Client: The target is a thioesterase domain-containing protein from Pseudomonadota.

Target sequence: MTDTGNNSLSIRIYYEDTDAGGIVYHANYLKYFERGRTEALRRVHGDISNLASDPASPILFVVASIQVDFKRPGHLDDIIRIKTDLVHAKGARLIFDQRAYRGDTLLVRADVVVAATDGTGRPCRLPASLAAALLPNGSAAN

Starting binder: HSAIERARALARLREELMLAFADKPQERYLRRRAQGPDVSVSMRIDFEFVLFNGGLALVYRATLEERDADDPDDEQ

Modelled complex:
């Protein structure tokens, strides 16, 4: 469907992902969403560790704000599809709309504000080329 | 020692705080599910930096909210 390298990541749920109540730990969705955002950046920039390791101008991405709605549980052996959409890229901020599905059923939804920060931990401007490549019509990037 | 090492440590601290708080809604979700129709649980975390003694300190505010299963997703 959309797994051909854009906006989607599929994750099988194992025992280690579930709590004593038999459902996926809510914190695990935050990890799955982070993987989704990392894949979106990697499609544009390749190895994103290069941004953090540039000795002249390191860029670290951090969550500035997150809003998560846990709507329905995930269970052992589910395949959960993480959809990641960048809806805003300006200044020092990226805003993602992320969703976790089982088939067509929405399990979890998140709004995530990510800040680009410099080597001192302060907000810094996104490189214009990166911001442009991440927008919805940037599928021609890399 | 270096500023980049401090920045990485602060980034890791954000992640650790976010993960530690994220499982609080799960207890409420399980309780509500056992009692009736599905409800959704929302959490929000906002981080801010504060300059302190020549460096950055991380402060956060976290909230938890329950919503009925019939609430539209666009109310978030």
């Amino acid at each position: 469907m959309t797994d051909t390298g854009n906006n989607s990541l599929s994750i099988r749920i194992y025992y280690e992902d579930t709590d004593a109540g038999g459902i996926v730990y809510h914190a695990n969705y935050l990890k799955y969403f982070e993987r989704g955002r990392t894949e979106a950046l990697r499609r544009v920039h390749g190895d994103i560790s290069n941004l953090a390791s540039d000795p002249a101008s390191p860029i670290l991405f951090v969550v500035a704000s997150i809003q998560v709605d846990f709507k329905r549980p995930g269970h052992l052996d589910d395949i959960i599809r993480i959809k990641t959409d960048l809806v805003h890229a300006k200044g020092a901020r990226l805003i993602f709309d992320q969703r976790a599905y089982r088939g067509d059923t929405l399990l979890v939804r998140a709004d995530v504000v990510v800040a680009a920060t410099d080597g001192t931990g302060r907000p810094c401007r996104l490189p214009a080329s990166l911001a442009a490549a991440l927008l919805p019509n940037g599928s021609a990037a890399n | 020692h270096s500023a980049i090492e401090r920045a990485r440590a602060l980034a890791r601290l954000r992640e650790e705080l976010m993960l530690a708080f994220a499982d609080k809604p799960q207890e409420r979700y399980l309780r509500r599910r056992a009692q009736g129709p599905d409800v959704s649980v929302s959490m929000r975390i906002d981080f801010e930096f504060v300059l302190f003694n020549g460096g950055l300190a991380l402060v956060y505010r976290a909230t938890l909210e329950e919503r009925d299963a019939d609430d539209p997703d666009d109310e978030q």

Consultant: Every structure and change in binding discussed here is computed rather than measured.

Client: In the binder's helix, alanine 7 grazes target Leu60 and the loop around Thr120, while arginine 14 meets target Val62 and Val63. Is binding lost with alanine 7 to phenylalanine and arginine 14 to asparagine?

Consultant: No, a gain is predicted, and this becomes the working design. Binder Phe7 rests against target Leu60, Val62, Thr117, Thr120 and Gly121, and binder Asn14 keeps a hydrogen bond to the target's Val63 backbone. The ring plausibly covers a hydrophobic patch, though either swap could contribute.

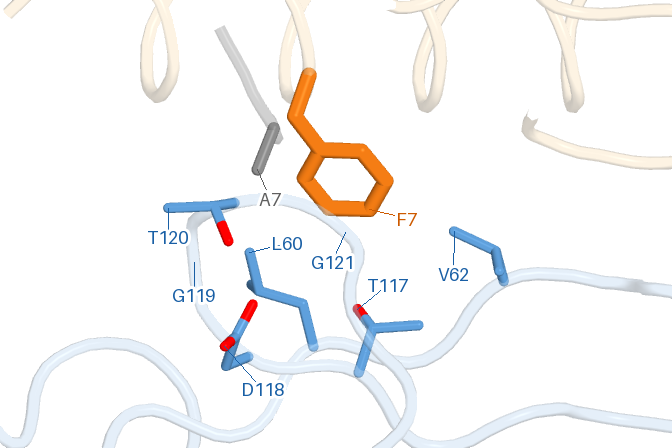
Alanine 7 to phenylalanine, with the old side chain gray, the new one orange, and target residues including Leu60, Val62 and Thr120 blue. Throughout, dashed lines are the polar contacts of just the one model drawn; the description keeps to bonds found in a majority of the models.

Client: On the binder's first strand, methionine 43 touches target Val68 and Phe70, and phenylalanine 47 touches target Ala64. Does binding get worse or better with methionine 43 to isoleucine and phenylalanine 47 to methionine?

Consultant: Worse, most likely. Both keep their backbone pairing with the target's strand, but binder Asn14 loses its hydrogen bond. The new shapes may seat the helix differently.

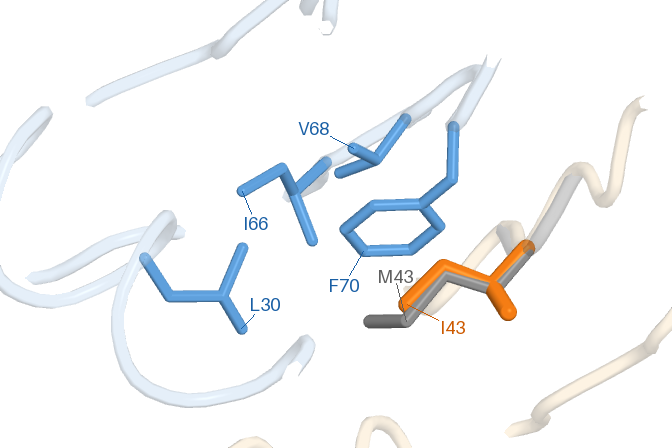
Methionine 43 to isoleucine, beside target Val68 and Phe70.

Client: Binder leucine 19 lies against target Ala27, Leu30 and Lys31; binder glutamine 26 hydrogen-bonds to target Asp19 and His26. Assess whether leucine 19 to glutamine with glutamine 26 to arginine gains or loses affinity.

Consultant: Likely neither; affinity probably holds. Binder Gln19 gives up target Leu30, and the arginine finds no steady partner, suggesting those contacts are dispensable. Neither swap is kept.

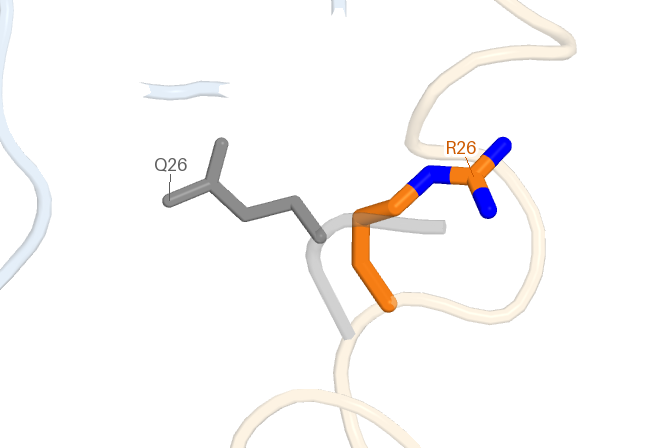
Glutamine 26 to arginine, with the old binder laid onto the new pose and no target residue near enough to draw.

Client: Binder isoleucine 45 pairs with target Ile66, along the strand from methionine 43. Does the binder bind better with methionine 43 to leucine and isoleucine 45 to histidine?

Consultant: No, far worse by prediction, with no reliable bound arrangement. A polar histidine may suit this hydrophobic stretch poorly, but the leucine could share the blame.

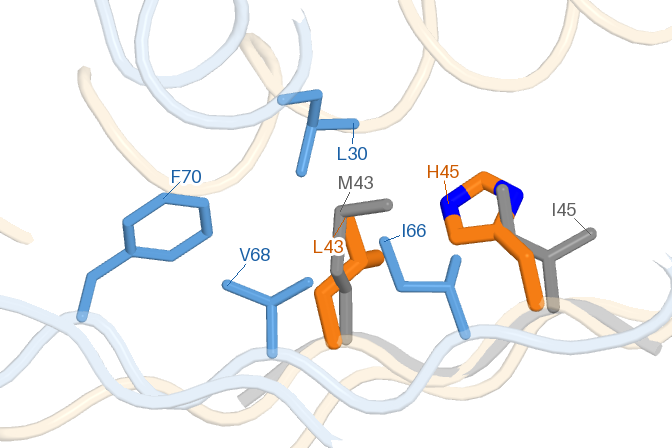
Methionine 43 to leucine and isoleucine 45 to histidine, near target Ile66, Val68 and Phe70.

Client: In the binder's helix, arginine 8 brushes target Ala52 and Leu60, and alanine 22 sits against target Ala27. If arginine 8 to proline and alanine 22 to valine were made, would binding suffer?

Consultant: Yes, predicted binding would suffer greatly. The proline has no lasting contact, while the valine also reaches target His26, Leu30 and Phe70. Proline may distort the helix, and valine may crowd the interface.

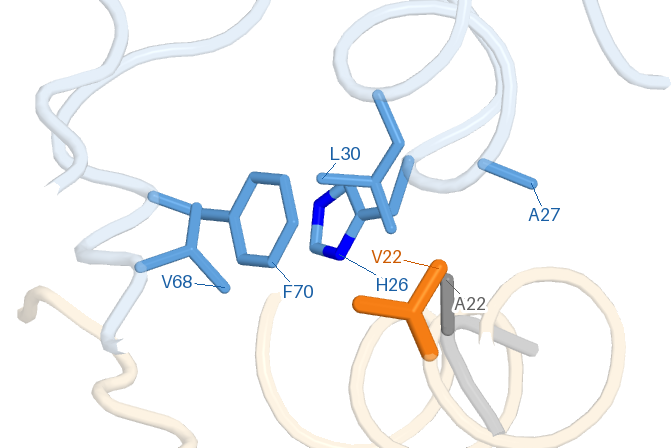
Alanine 22 to valine, among target His26, Ala27, Leu30 and Phe70.

Client: Arginine 67, on the binder's second strand, has no steady target contact. Does the arginine 67 to lysine variant lose affinity?

Consultant: No, predicted affinity is preserved. Lysine keeps the charge and likewise finds no partner, which probably explains it. Arginine stays.

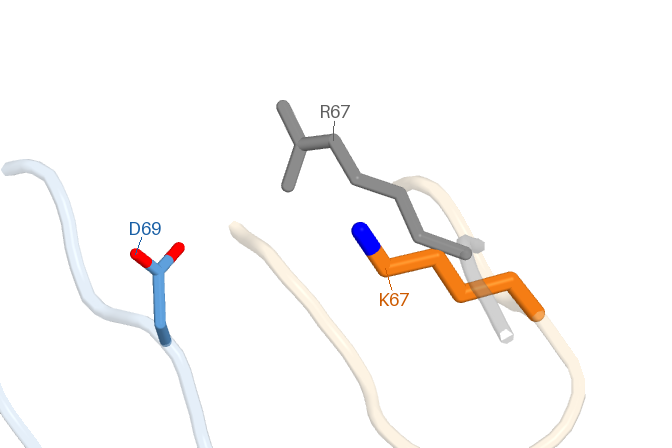
Arginine 67 to lysine, with target Asp69.

Client: Next to methionine 43, binder arginine 44 hydrogen-bonds to target Ser65 and leans on target Gln67. Is binding lost with methionine 43 to glutamine and arginine 44 to serine?

Consultant: Yes, predicted binding declines sharply, and no convincing complex emerges. Glutamine may be too polar for target Val68 and Phe70, and serine too short to replace arginine; their effects can't be separated.

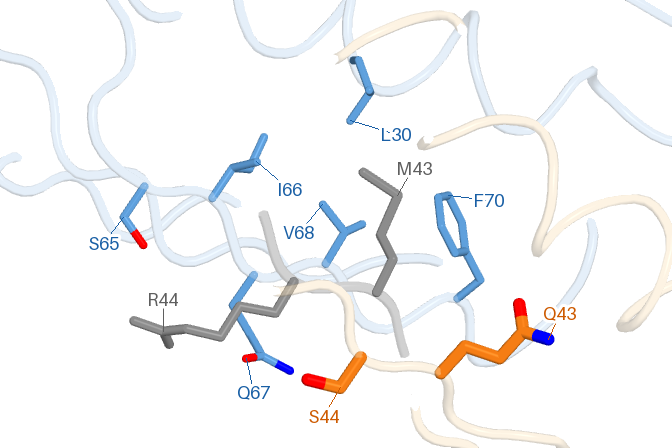
Methionine 43 to glutamine and arginine 44 to serine, laid onto the earlier pose near target Ser65, Gln67, Val68 and Phe70.

Client: Tyrosine 29, in the binder's helix, contacts target Ile23, His26 and Pro73. Is tyrosine 29 to phenylalanine likely to gain or lose affinity?

Consultant: Likely neither, so it isn't adopted. The ring still meets target Ile23 and Pro73, suggesting the hydroxyl adds little.

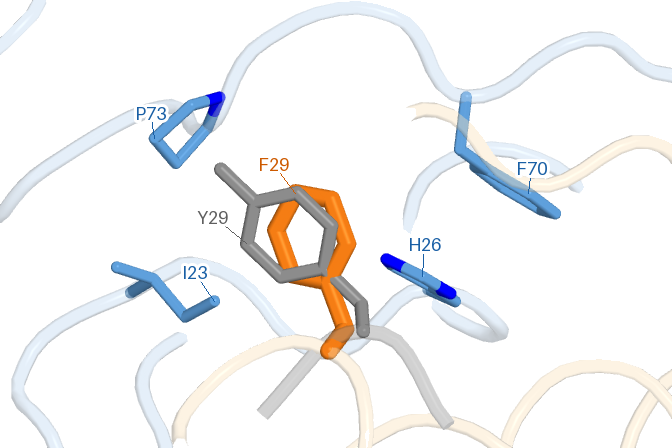
Tyrosine 29 to phenylalanine, beside target Ile23, His26 and Pro73.

Client: Binder phenylalanine 47 both touches target Ala64 and pairs with its backbone. Does the binder bind better with phenylalanine 47 to tyrosine?

Consultant: No, it is predicted to bind far worse, and its placement becomes uncertain. Perhaps the added hydroxyl lacks room or a hydrogen-bond partner.

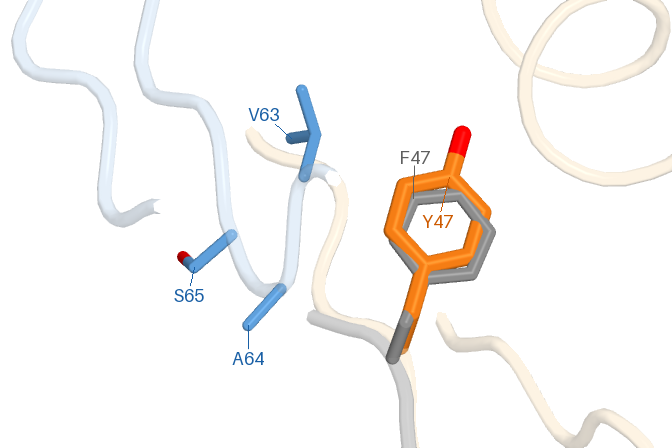
Phenylalanine 47 to tyrosine, by target Val63, Ala64 and Ser65.

Client: Binder phenylalanine 7 covers the patch around target Leu60 and Val62. Would binding suffer with phenylalanine 7 to leucine?

Consultant: Yes, modelled binding would suffer. Leucine keeps target Leu60 and Gly121 but loses Val62, Thr117 and Thr120. This lone swap suggests the ring's broader reach matters.

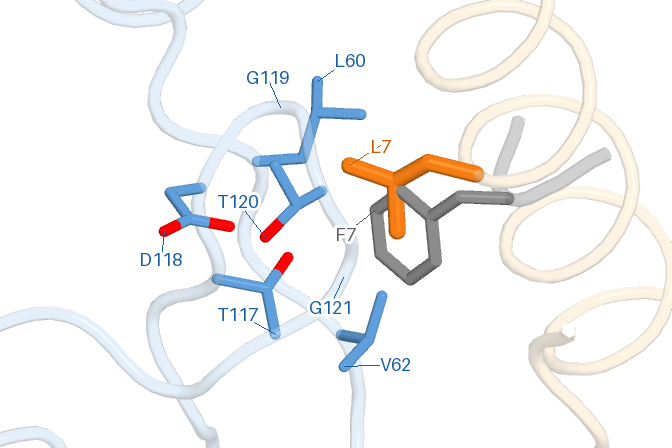
Phenylalanine 7 to leucine, with target Leu60, Val62, Thr117 and Gly121.

Client: Arginine 33 in the binder's helix skims target Gly21 and Ile23; phenylalanine 49 on its strand meets target Val62. Is affinity lost with arginine 33 to glutamine and phenylalanine 49 to histidine?

Consultant: Yes, a large loss is predicted, with no dependable docking. Weaker hydrophobic cover for target Val62 is one possible cause, but neither swap is isolated.

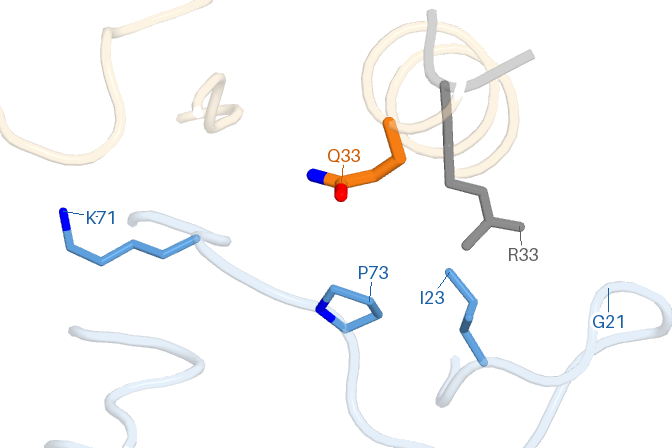
Arginine 33 to glutamine, near target Gly21 and Ile23.

Client: In the binder's helix, alanine 11 just reaches target Val62, and alanine 22 adjoins target Ala27. Is binding lost with alanine 11 to valine and alanine 22 to lysine?

Consultant: Yes, computed binding declines steeply, leaving no trustworthy pose. Both swaps add bulk where the helix may need to sit close.

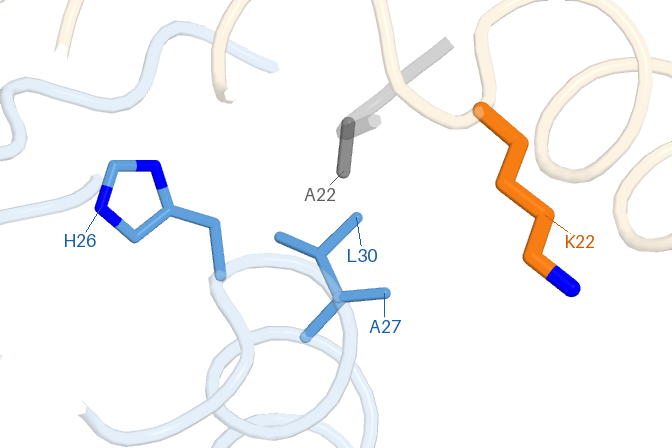
Alanine 22 to lysine, laid onto the earlier pose beside target His26, Ala27 and Leu30.

Client: At that same spot against target Ala27, does binding get worse or better with alanine 22 to histidine alone?

Consultant: Much worse, most likely. The binder can't be placed with confidence. Together with the valine and lysine variants, this suggests there is room only for a small side chain.

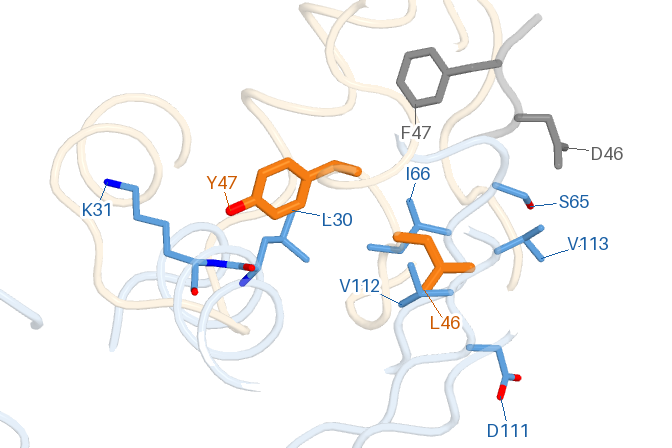
Phenylalanine 47 to tyrosine and aspartate 46 to leucine, laid onto the earlier pose near target Ser65 and Ile66.

Client: Binder aspartate 46 hydrogen-bonds to target Ser65, next to the contact with target Ala64. Assess whether aspartate 46 to leucine with phenylalanine 47 to tyrosine gains or loses affinity.

Consultant: Likely to lose a great deal, with no credible complex. The tyrosine does that by itself, so the leucine's effect is unknown.

Client: Binder asparagine 14 bonds to the target's Val63 backbone, and binder leucine 19 touches target Ala27, Leu30 and Lys31. Does the binder bind better with asparagine 14 to glutamate and leucine 19 to arginine?

Consultant: No, far worse in the prediction, without a settled pose. Glutamate can't donate a side-chain hydrogen bond, and arginine brings positive charge near target Lys31; either might be responsible.

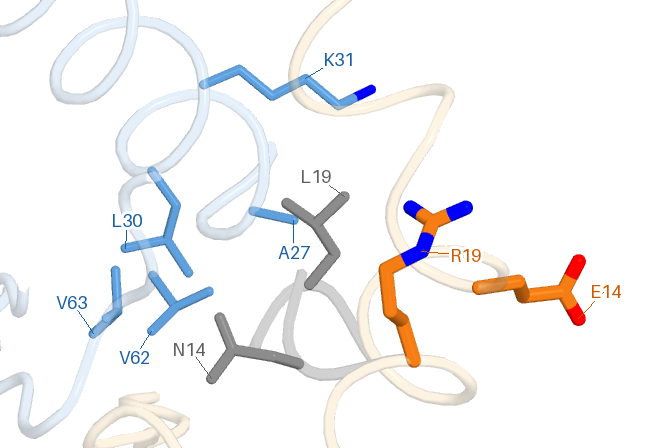
Asparagine 14 to glutamate and leucine 19 to arginine, laid onto the earlier pose near target Leu30, Lys31 and Val63.



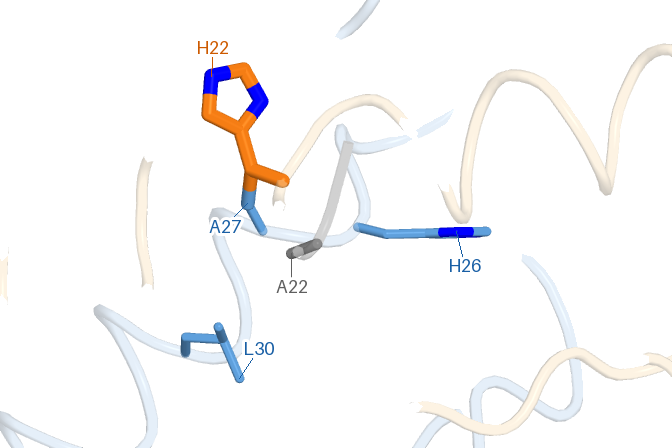
Alanine 22 to histidine, with target His26, Ala27 and Leu30.

Client: Binder tyrosine 29 still lies against target Ile23, His26 and Pro73. If tyrosine 29 to glutamine were made, would binding suffer?

Consultant: No, predicted binding would actually improve, making this the working design. The glutamine only grazes target His26, but binder Ala22 gains contact with target His26 and Leu30. Removing the ring may let the helix settle differently.

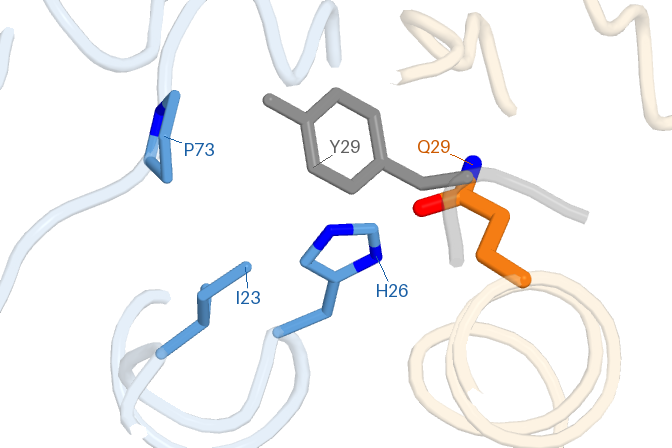
Tyrosine 29 to glutamine, beside target Ile23, His26 and Pro73.

Client: Proline 25, in the binder's helix, now has no steady target contact. Does the proline 25 to alanine variant lose affinity?

Consultant: No, it gains greatly in predicted affinity and is carried forward. Binder Ala25 and Met43 meet target Phe70, while binder Gln29 hydrogen-bonds to target His26 and the Phe70 backbone. Alanine restores a backbone NH, probably allowing a more regular helix.

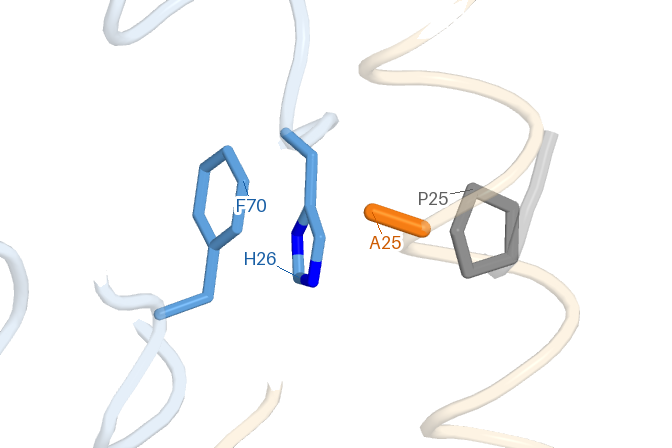
Proline 25 to alanine, with target His26 and Phe70.

Client: Serine 40, on the binder's first strand, lightly touches target Phe70 and Lys71. Is binding lost with serine 40 to alanine?

Consultant: No, it's expected to be preserved. Alanine rests against target Lys71, so the hydroxyl seems unnecessary. The working design is unchanged.

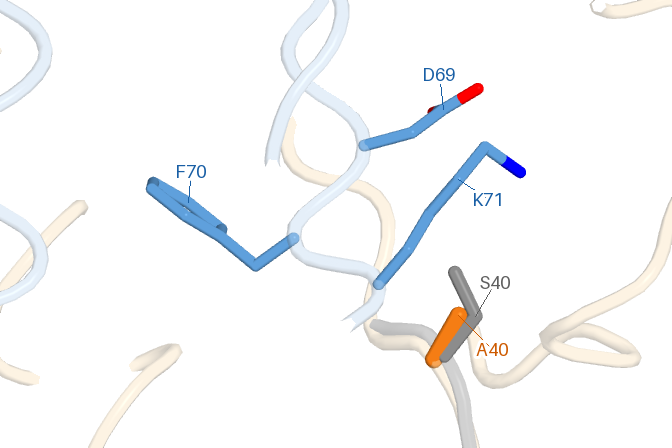
Serine 40 to alanine, near target Asp69, Phe70 and Lys71.

Client: Binder phenylalanine 49 sits on target Val62. Does binding get worse or better with phenylalanine 49 to tyrosine?

Consultant: Most likely neither, and it isn't kept. Contact with target Val62 loosens, and binder Ile45 stops packing against target Ile66. The contacts don't explain why this is tolerated.

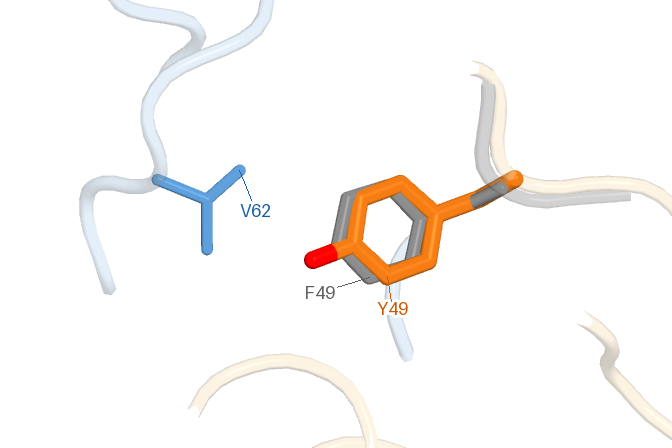
Phenylalanine 49 to tyrosine, beside target Val62.

Client: Which design is best overall?

Consultant: The one combining alanine 7 to phenylalanine, arginine 14 to asparagine, tyrosine 29 to glutamine and proline 25 to alanine. It is predicted to bind far better than the start, with a confidently modelled interface.

Final binder: HSAIERFRALARLNEELMLAFADKAQERQLRRRAQGPDVSVSMRIDFEFVLFNGGLALVYRATLEERDADDPDDEQ

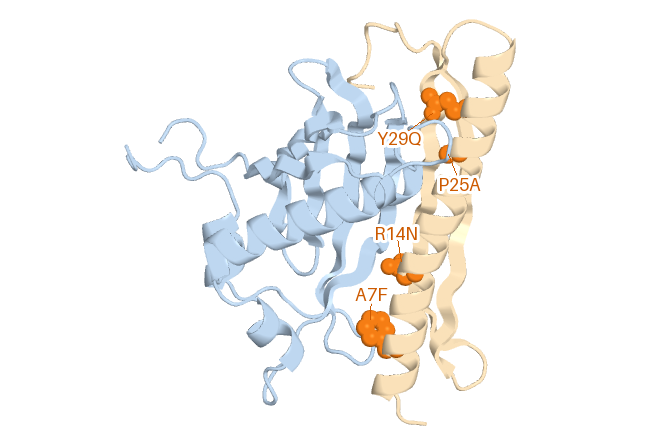
The final complex, with the target pale blue, the binder pale orange and the changed side chains as orange spheres.

Client: What does this target want from a binder?

Consultant: The predictions favor a strand whose Val41, Met43, Ile45 and Phe47 pair, backbone to backbone, with target Phe70, Val68, Ile66 and Ala64. In the binder's helix, they favor a large aromatic at 7 over target Leu60 and Val62, alanines at 22 and 25, and a glutamine at 29 that can hydrogen-bond to target His26 and Phe70.

They disfavor bulk at binder position 22, proline at 25 and tyrosine at 47. Polar replacements at binder positions 43 and 45 also look risky, though that evidence comes only from paired swaps.